# Mutating a nanobody against a Streptomyces anti-sigma factor antagonist

The target is an anti-sigma factor antagonist from an unclassified Streptomyces.

Target sequence: MAKKETKGTDQAVQAGLLSVVTTVDAGIRVVSPTGEIDQQTSEPLRQALDATAPPGPRVVADMSGVSFMDSTGINILIAAHRDLAEAGGWLRLAAPTGPVLHTIRLVGIDTVIDCHDTLRQALNT

Starting nanobody, numbered sequentially along the chain: EVQLVESGGGVVQPGGSLRLSCVASRIKVSDSGTAWYRQTPGNQRDWLATILLTGEPLYADSVKGRFTVSRDNAKNTVYLQMNSLRPEDTALYYCRDSLYDYWGQGTLVTVSS

Predicted complex (target, then binder):
């Protein structure tokens, strides 16, 4: 029985091995994917990072639950970074794990998108 | 040991062009991202451009349209083509490996009439 219940948040959106929960902290949208990000799983993440979504274009992507990310995930983050900046906001990454952090550094994403060790740091910068 | 060596700096007049090179050894430029920064005395290093592992270039707003970053895997070299240079572009220019944070020694660019 693989049924999951979600309470107290917007509907968690599942696509393959990825679920995405969005919460709000003091006007900042906190987008928390859990699982693997690839072409088959990525649509809920892309939608959660949409620059027009409430409460506004200031977004932290909490990467602590992401176990794998390929080039599709990288491209989503780059597009979100650009779109949020154009809307007057920003994108920050929080708490990527070892394999995902390695990918972020390998690709060079952390030279472009601010990356913080913890969610608290990303929120308080 | 890993080394990044910048070259191509020099003195140019405003409106001029220079191409900087970042030659890597003991790592391949095709295996990670490479970023360009510049620094004036007494100031922090400013990010200018990154060529991602994928080959996609990204730019700071201050240089977008004037600077172009590119990569030649056969020569293990990343380039920064700088056009329409201005006096405020005068700085020491560094390349940096994104994965392990290796930096070069820098190459000086002076834009002066």
């Amino acid at each position: 029985m693989a049924k999951k219940e979600t309470k107290g948040t917007d509907q968690a959106v599942q696509a393959g091995l990825l679920s995405v929960v969005t919460t709000v902290d003091a006007g900042i949208r906190v987008v928390s994917p859990t699982g693997e990000i690839d072409q088959q799983t990525s649509e809920p993440l892309r939608q959660a990072l949409d620059a027009t979504a409430p409460p506004g274009p200031r977004v932290v992507a909490d990467m602590s639950g992401v176990s794998f990310m390929d080039s599709t995930g990288i491209n989503i983050l780059i597009a979100a970074h650009r779109d949020l900046a154009e809307a007057g906001g920003w994108l920050r990454l929080a708490a990527p794990t070892g394999p995902v952090l390695h990918t972020i550094r390998l690709v060079g994403i952390d030279t472009v998108i601010d990356c913080h060790d913890t969610l608290r740091q990303a929120l308080n910068t | 040991e890993v080394q990044l060596v910048e070259s191509g700096g020099g003195v140019v007049q405003p409106g001029g062009s220079l191409r900087l090179s970042c030659v890597a050894s003991r790592i391949k430029v095709s295996d990670s991202g490479t970023a360009w920064y510049r620094q004036t005395p007494g100031n922090q290093r400013d990010w200018l451009a990154t060529i991602l592992l994928t080959g996609e270039p990204l730019y700071a707003d201050s240089v977008k349209g004037r600077f172009t970053v590119s990569r030649d895997n056969a020569k293990n070299t990343v380039y920064l083509q700088m056009n329409s240079l201005r006096p405020e572009d005068t700085a020491l220019y560094y390349c940096r490996d994104s994965l392990y944070d290796y930096w070069g020694q820098g190459t000086l660019v002076t834009v002066s009439s």

All structures and binding effects here are computed predictions, not experimental findings.

## Ala35 to Pro and Leu52 to Trp

Mutating the binder's Ala35 to Pro in CDR1 and Leu52 to Trp in CDR2 ranks far worse than the starting design, which remains the baseline. Ala35 touches target Thr111, while Leu52 nestles among target Ile78, Val107, Gly108 and Ile109. The mutant cannot be placed reliably. Proline may distort the backbone, or tryptophan may overfill the site.

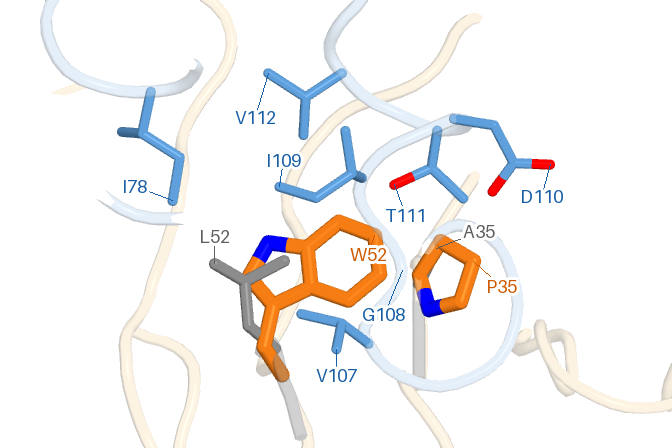
Leu52 to Trp and Ala35 to Pro overlaid on the earlier pose, with old side chains gray, new ones orange and target residues, including Ile78, Val107 and Thr111, blue. These views use one predicted model apiece and draw its polar contacts as dashes; a bond that most other predictions lack is treated as absent in the text.

## Leu53 to Phe

Leu53 to Phe, in CDR2, is computed to be strongly unfavorable. The leucine lies against target Leu106 and Val107 and forms a backbone-to-backbone hydrogen bond with Val107. Phenylalanine leaves the binding mode uncertain, perhaps because its rigid ring cannot fit where the backbones approach so closely.

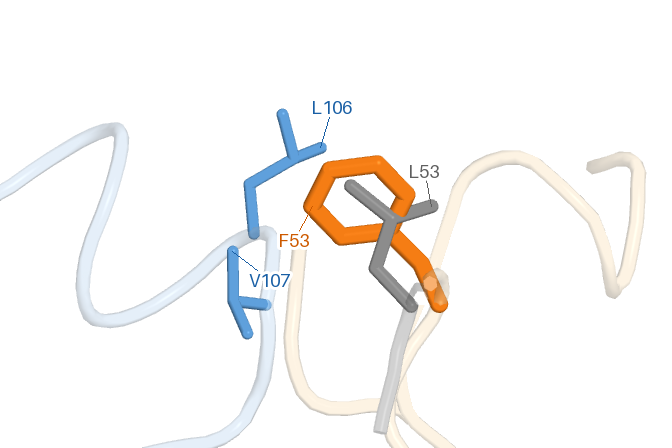
Leu53 to Phe overlaid on the earlier pose, beside target Leu106 and Val107.

## Ser32 to Thr and Leu58 to Phe

With Ser32 to Thr in CDR1 and Leu58 to Phe in CDR2, the design ranks better and becomes the baseline. Where Ser32 rested against target Leu106, threonine hydrogen-bonds to that residue's backbone. Phe58 keeps leucine's contact with target Val112 and extends to His81 and Arg82, whose flat groups suit an aromatic neighbor. Either mutation could account for the gain.

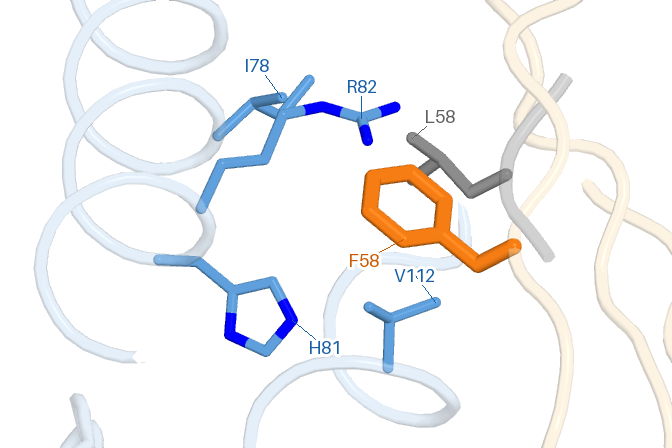
Leu58 to Phe with target Ile78, His81, Arg82 and Val112.

## Phe58 to Tyr

Changing Phe58 to Tyr ranks far worse. The ring still meets target Val112, but trades His81 and Arg82 for Ile78. Tyrosine adds only a hydroxyl, which finds no hydrogen-bond partner on the target and may force the ring to shift. Phe58 stays.

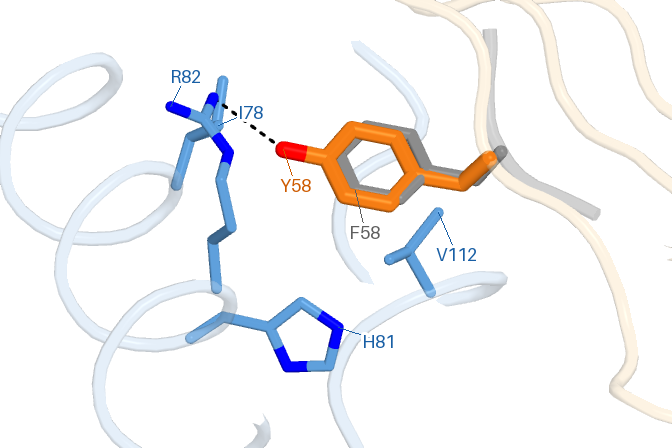
Phe58 to Tyr with target Ile78, His81, Arg82 and Val112.

## Gly33 to Thr

In CDR1, Gly33 to Thr is computed to be highly unfavorable. Glycine's backbone hydrogen-bonds to that of target Leu106, whereas the threonine design has no dependable placement. Having no side chain probably lets glycine come close enough for this bond.

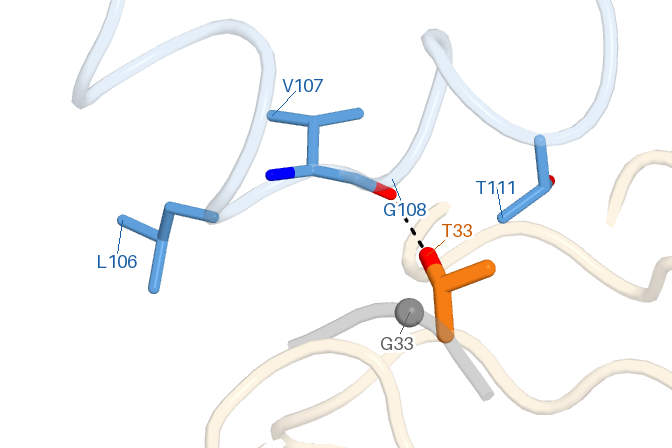
Gly33 to Thr near target Leu106, Val107, Gly108 and Thr111.

## Gly33 to Asp and Ser98 to Tyr

Pairing Gly33 to Asp with Ser98 to Tyr in CDR3 also ranks far worse. In the baseline, Gly33 bonds to the backbone of target Leu106, and Ser98 to that of Arg105 and Leu106. No clear complex emerges for the mutant. Both replacements add bulk next to the target's main chain, so either could obstruct it.

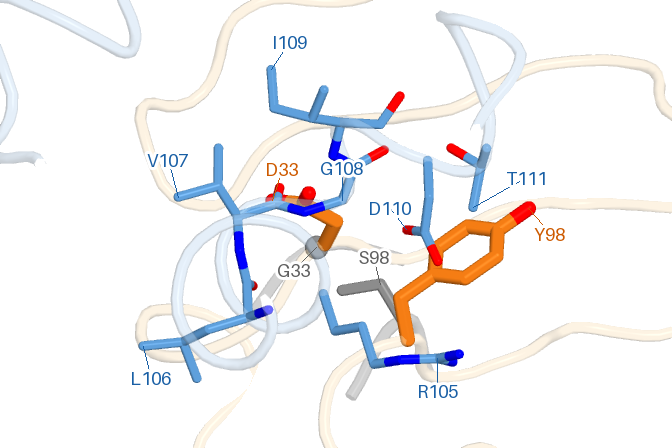
Ser98 to Tyr and Gly33 to Asp overlaid on the earlier pose, along target Arg105 through Thr111.

## Ala35 to Ser and Arg96 to Gln

Ala35 to Ser, together with Arg96 to Gln in CDR3, is computed to be very unfavorable. Serine only grazes target Thr111, which alanine contacted firmly, and glutamine gives up arginine's marginal touch there. The binder's Ser98 also loses its bond to the backbone of target Arg105. Added polarity at 35 or an indirect shift in CDR3 could be responsible.

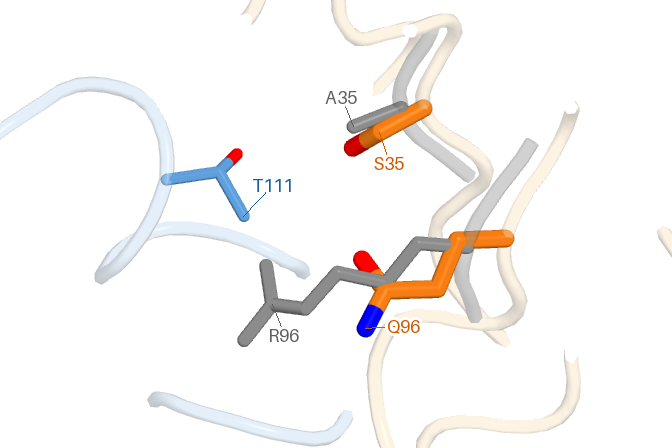
Ala35 to Ser and Arg96 to Gln beside target Thr111.

## Leu52 to Gln and Glu56 to Asp

The CDR2 mutations Leu52 to Gln and Glu56 to Asp rank far below the baseline. Leu52 occupies the nonpolar patch around target Val107 and Ile109, and Glu56 forms a salt bridge with target Arg82. The mutant's position is unresolved. A polar amide may suit the patch poorly, and the shorter aspartate may not reach the arginine.

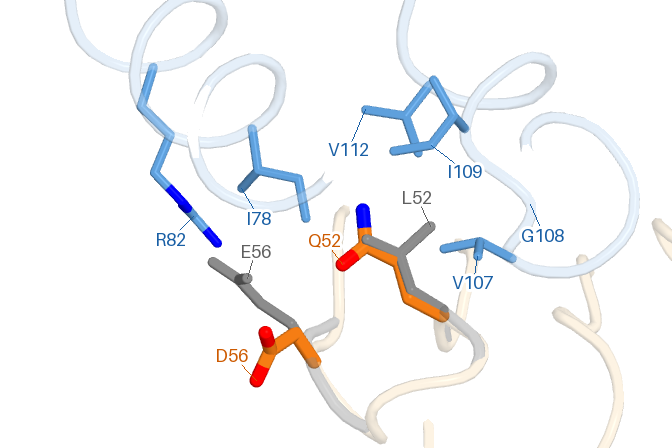
Leu52 to Gln and Glu56 to Asp overlaid on the earlier pose, near target Ile78, Arg82, Val107 and Ile109.

## Leu99 to Ile

Leu99 to Ile, in CDR3, is computed to be about neutral, and the baseline keeps leucine. Both isomers touch target His102, Arg105 and Leu106, suggesting that the exact branching matters little here.

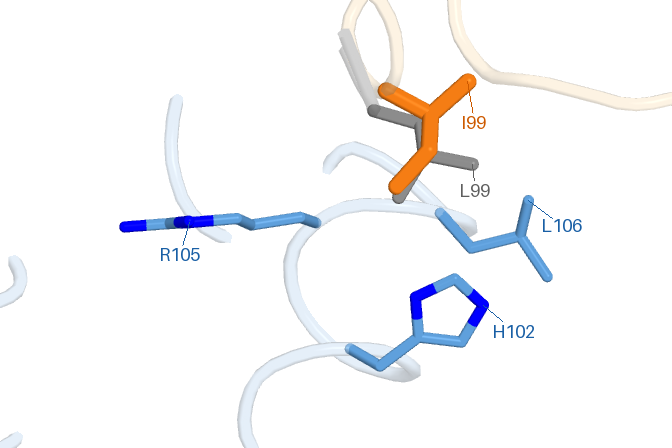
Leu99 to Ile with target His102, Arg105 and Leu106.

## Leu53 to Ile and Phe58 to Asp

Combining Leu53 to Ile with Phe58 to Asp ranks far worse. With no trustworthy complex, neither Leu53's hold on target Leu106 and Val107 nor Phe58's on His81, Arg82 and Val112 can be traced. Isoleucine branches nearer the bonded backbone, and aspartate removes a broad nonpolar face; either may be costly.

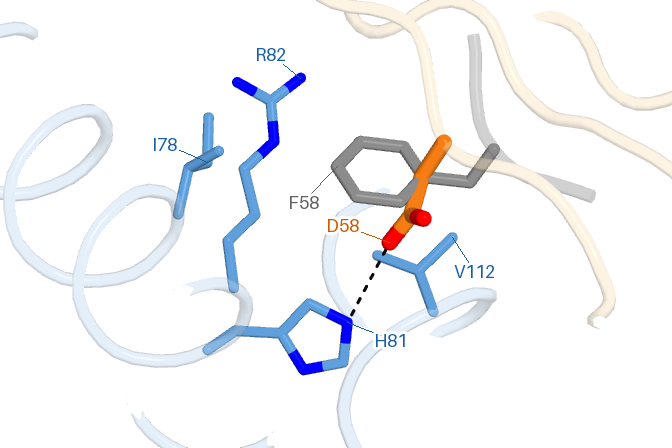
Phe58 to Asp with target Ile78, His81, Arg82 and Val112.

## Leu99 to Tyr

Leu99 to Tyr is computed to be favorable and is carried forward. Tyrosine retains the contacts with target His102, Arg105 and Leu106 and adds a hydrogen bond to His102, a plausible source of the gain. Elsewhere in the binder, Phe58 picks up target Ile78, while Thr32 loses its bond to the Leu106 backbone.

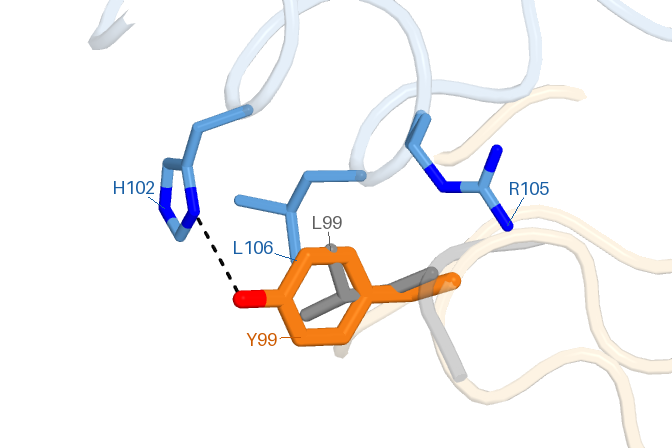
Leu99 to Tyr with target His102, Arg105 and Leu106.

## Ser98 to Val

Replacing Ser98 with Val ranks worse. Without a hydroxyl, valine gives up the bond to the backbone of target Arg105 and leans against Gly108 and Thr111 instead. The binder's Ala35 also loses touch with Thr111. The new nonpolar contacts apparently do not repay these losses.

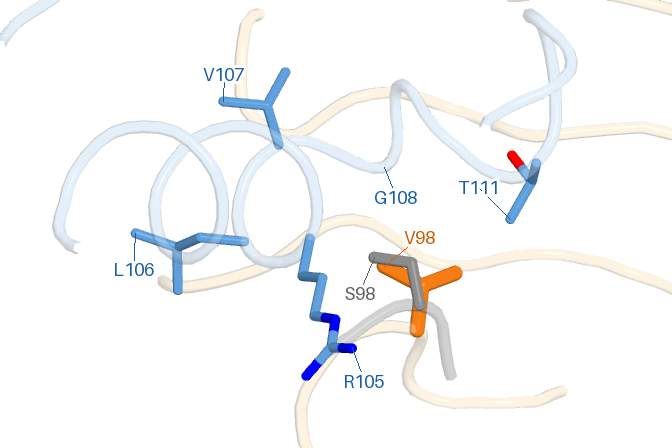
Ser98 to Val along target Arg105 through Gly108, with Thr111.

## Leu53 to Tyr

The design carrying Leu53 to Tyr ranks far worse. Leucine's close fit against target Leu106 and Val107 gives way to an uncertain arrangement. As with phenylalanine, the likely difficulty is an aromatic ring beside the backbone bond to Val107.

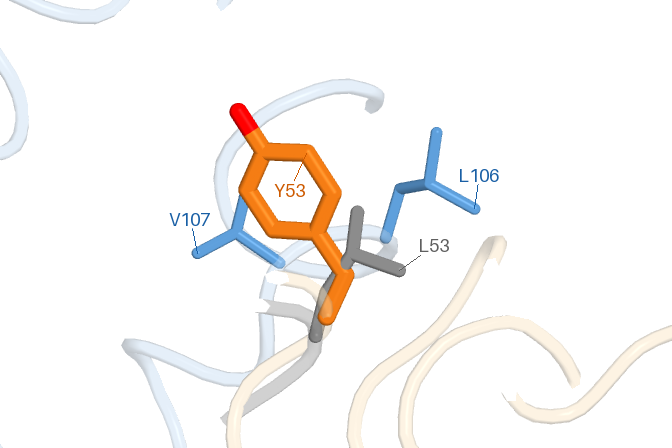
Leu53 to Tyr beside target Leu106 and Val107.

## Gly33 to Ile and Phe58 to Leu

Gly33 to Ile with Phe58 to Leu is computed to be strongly unfavorable and yields no credible complex. Isoleucine could crowd the backbone bond to target Leu106, while leucine offers less surface to target Ile78, His81, Arg82 and Val112. Since the starting design accommodates Leu58, position 33 is the likelier cause.

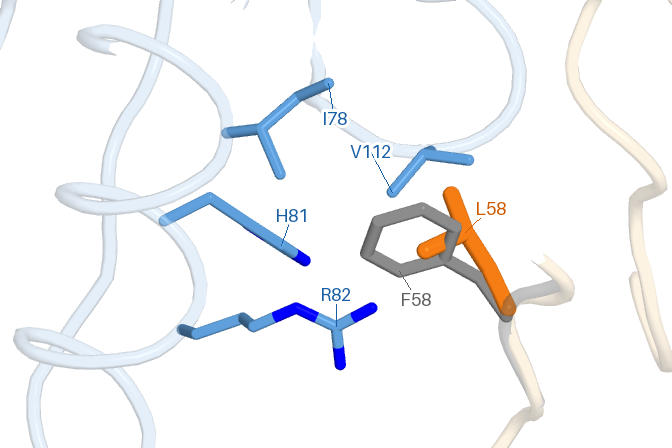
Phe58 to Leu overlaid on the earlier pose, with target Ile78, His81, Arg82 and Val112.

## Thr54 to Trp and Tyr99 to Thr

Thr54 to Trp in CDR2, made with Tyr99 to Thr, ranks better and gives a new baseline. Thr54 had no persistent target contact, but tryptophan reaches the nonpolar Ile74 and Val107. Thr99 retains only target Leu106, giving up His102 and Arg105. The binder's Leu52 also loses target Ile78, and Phe58 loses His81. Tryptophan's added surface plausibly outweighs these losses, though neither mutation is tested alone.

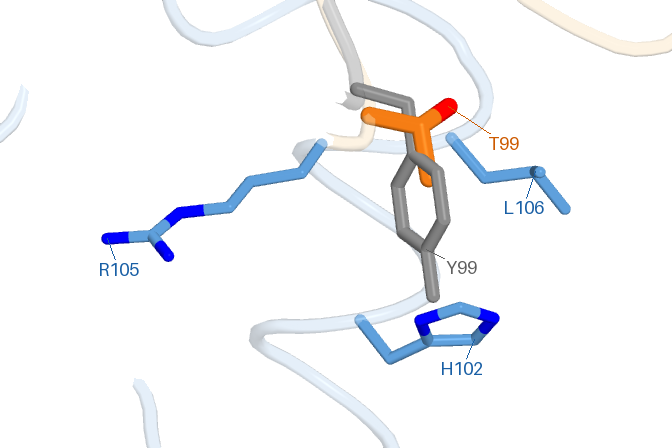
Tyr99 to Thr with target His102, Arg105 and Leu106.

## Leu52 to Met and Thr99 to Val

Together, Leu52 to Met and Thr99 to Val rank far worse. Methionine keeps target Val107 and Ile109, leaves Gly108 and reaches Ile78 and Val112. Valine touches target Leu106 just as threonine does. These contacts do not explain so large a drop.

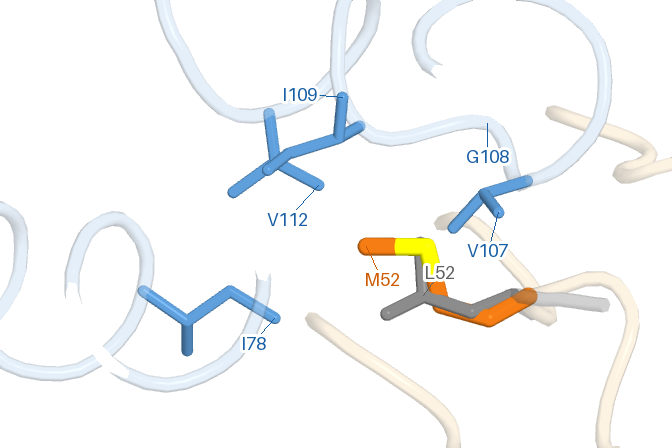
Leu52 to Met with target Ile78, Val107, Gly108, Ile109 and Val112.

## Leu52 to Val and Phe58 to Leu

Leu52 to Val alongside Phe58 to Leu is computed to be very unfavorable. Valine holds target Val107 but loses Gly108 and Ile109, while Leu58 keeps Ile78 and Val112 but loses Arg82. The binder's framework Trp47 gains contact with target Thr111 and Val112, seemingly too little to offset the smaller side chains.

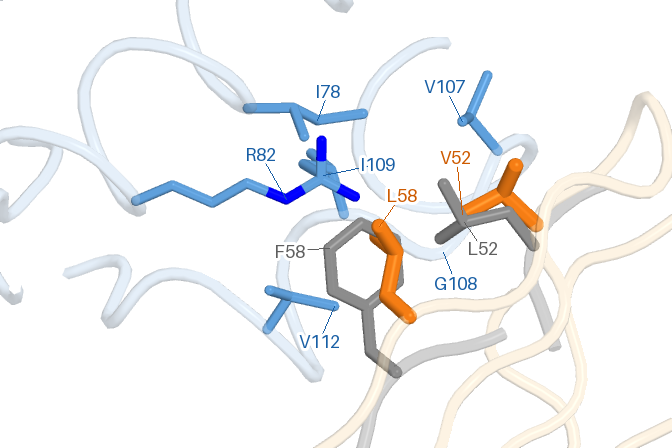
Phe58 to Leu and Leu52 to Val near target Ile78, Arg82, Val107, Ile109 and Val112.

## The resulting design

The best design carries Ser32 to Thr, Thr54 to Trp, Leu58 to Phe and Leu99 to Thr. It ranks far better than the start, and its interface is predicted with confidence.

Final sequence: EVQLVESGGGVVQPGGSLRLSCVASRIKVSDTGTAWYRQTPGNQRDWLATILLWGEPFYADSVKGRFTVSRDNAKNTVYLQMNSLRPEDTALYYCRDSTYDYWGQGTLVTVSS

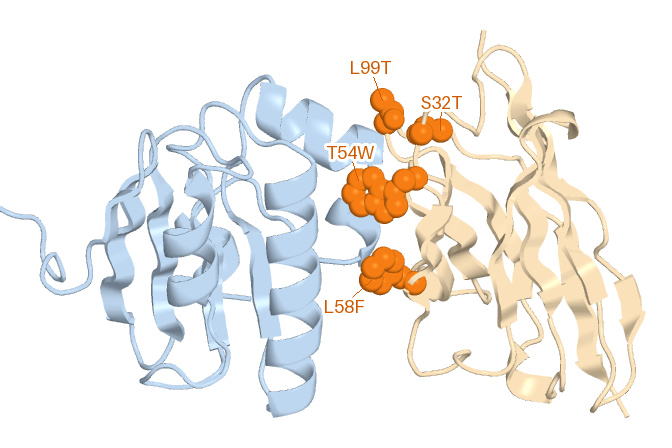
The final complex, with the target pale blue, the binder pale orange and side chains that differ from the start as orange spheres.

## What this target wants from a binder

The predictions favor a close approach to the target's backbone from Arg105 to Val107, with hydrogen bonds from binder Ser98, Gly33 and Leu53. That argues for a small hydroxyl side chain at 98, glycine at 33 and leucine at 53.

Around these bonds, they favor well-fitted nonpolar side chains: Leu52 against target Val107 through Ile109, Trp54 against Ile74 and Val107, and Phe58 across Ile78, Arg82 and Val112. Binder Ala35 and Thr50 meet target Thr111, and Glu56 pairs with target Arg82, although their individual contributions are not isolated. Position 99 appears more tolerant, with leucine, isoleucine, tyrosine and threonine all reaching target Leu106.

The predictions most clearly discourage added bulk at 33, aromatic rings at 53, tyrosine at 58 and valine at 98. Every replacement of Leu52 also ranks far worse, though always alongside another mutation.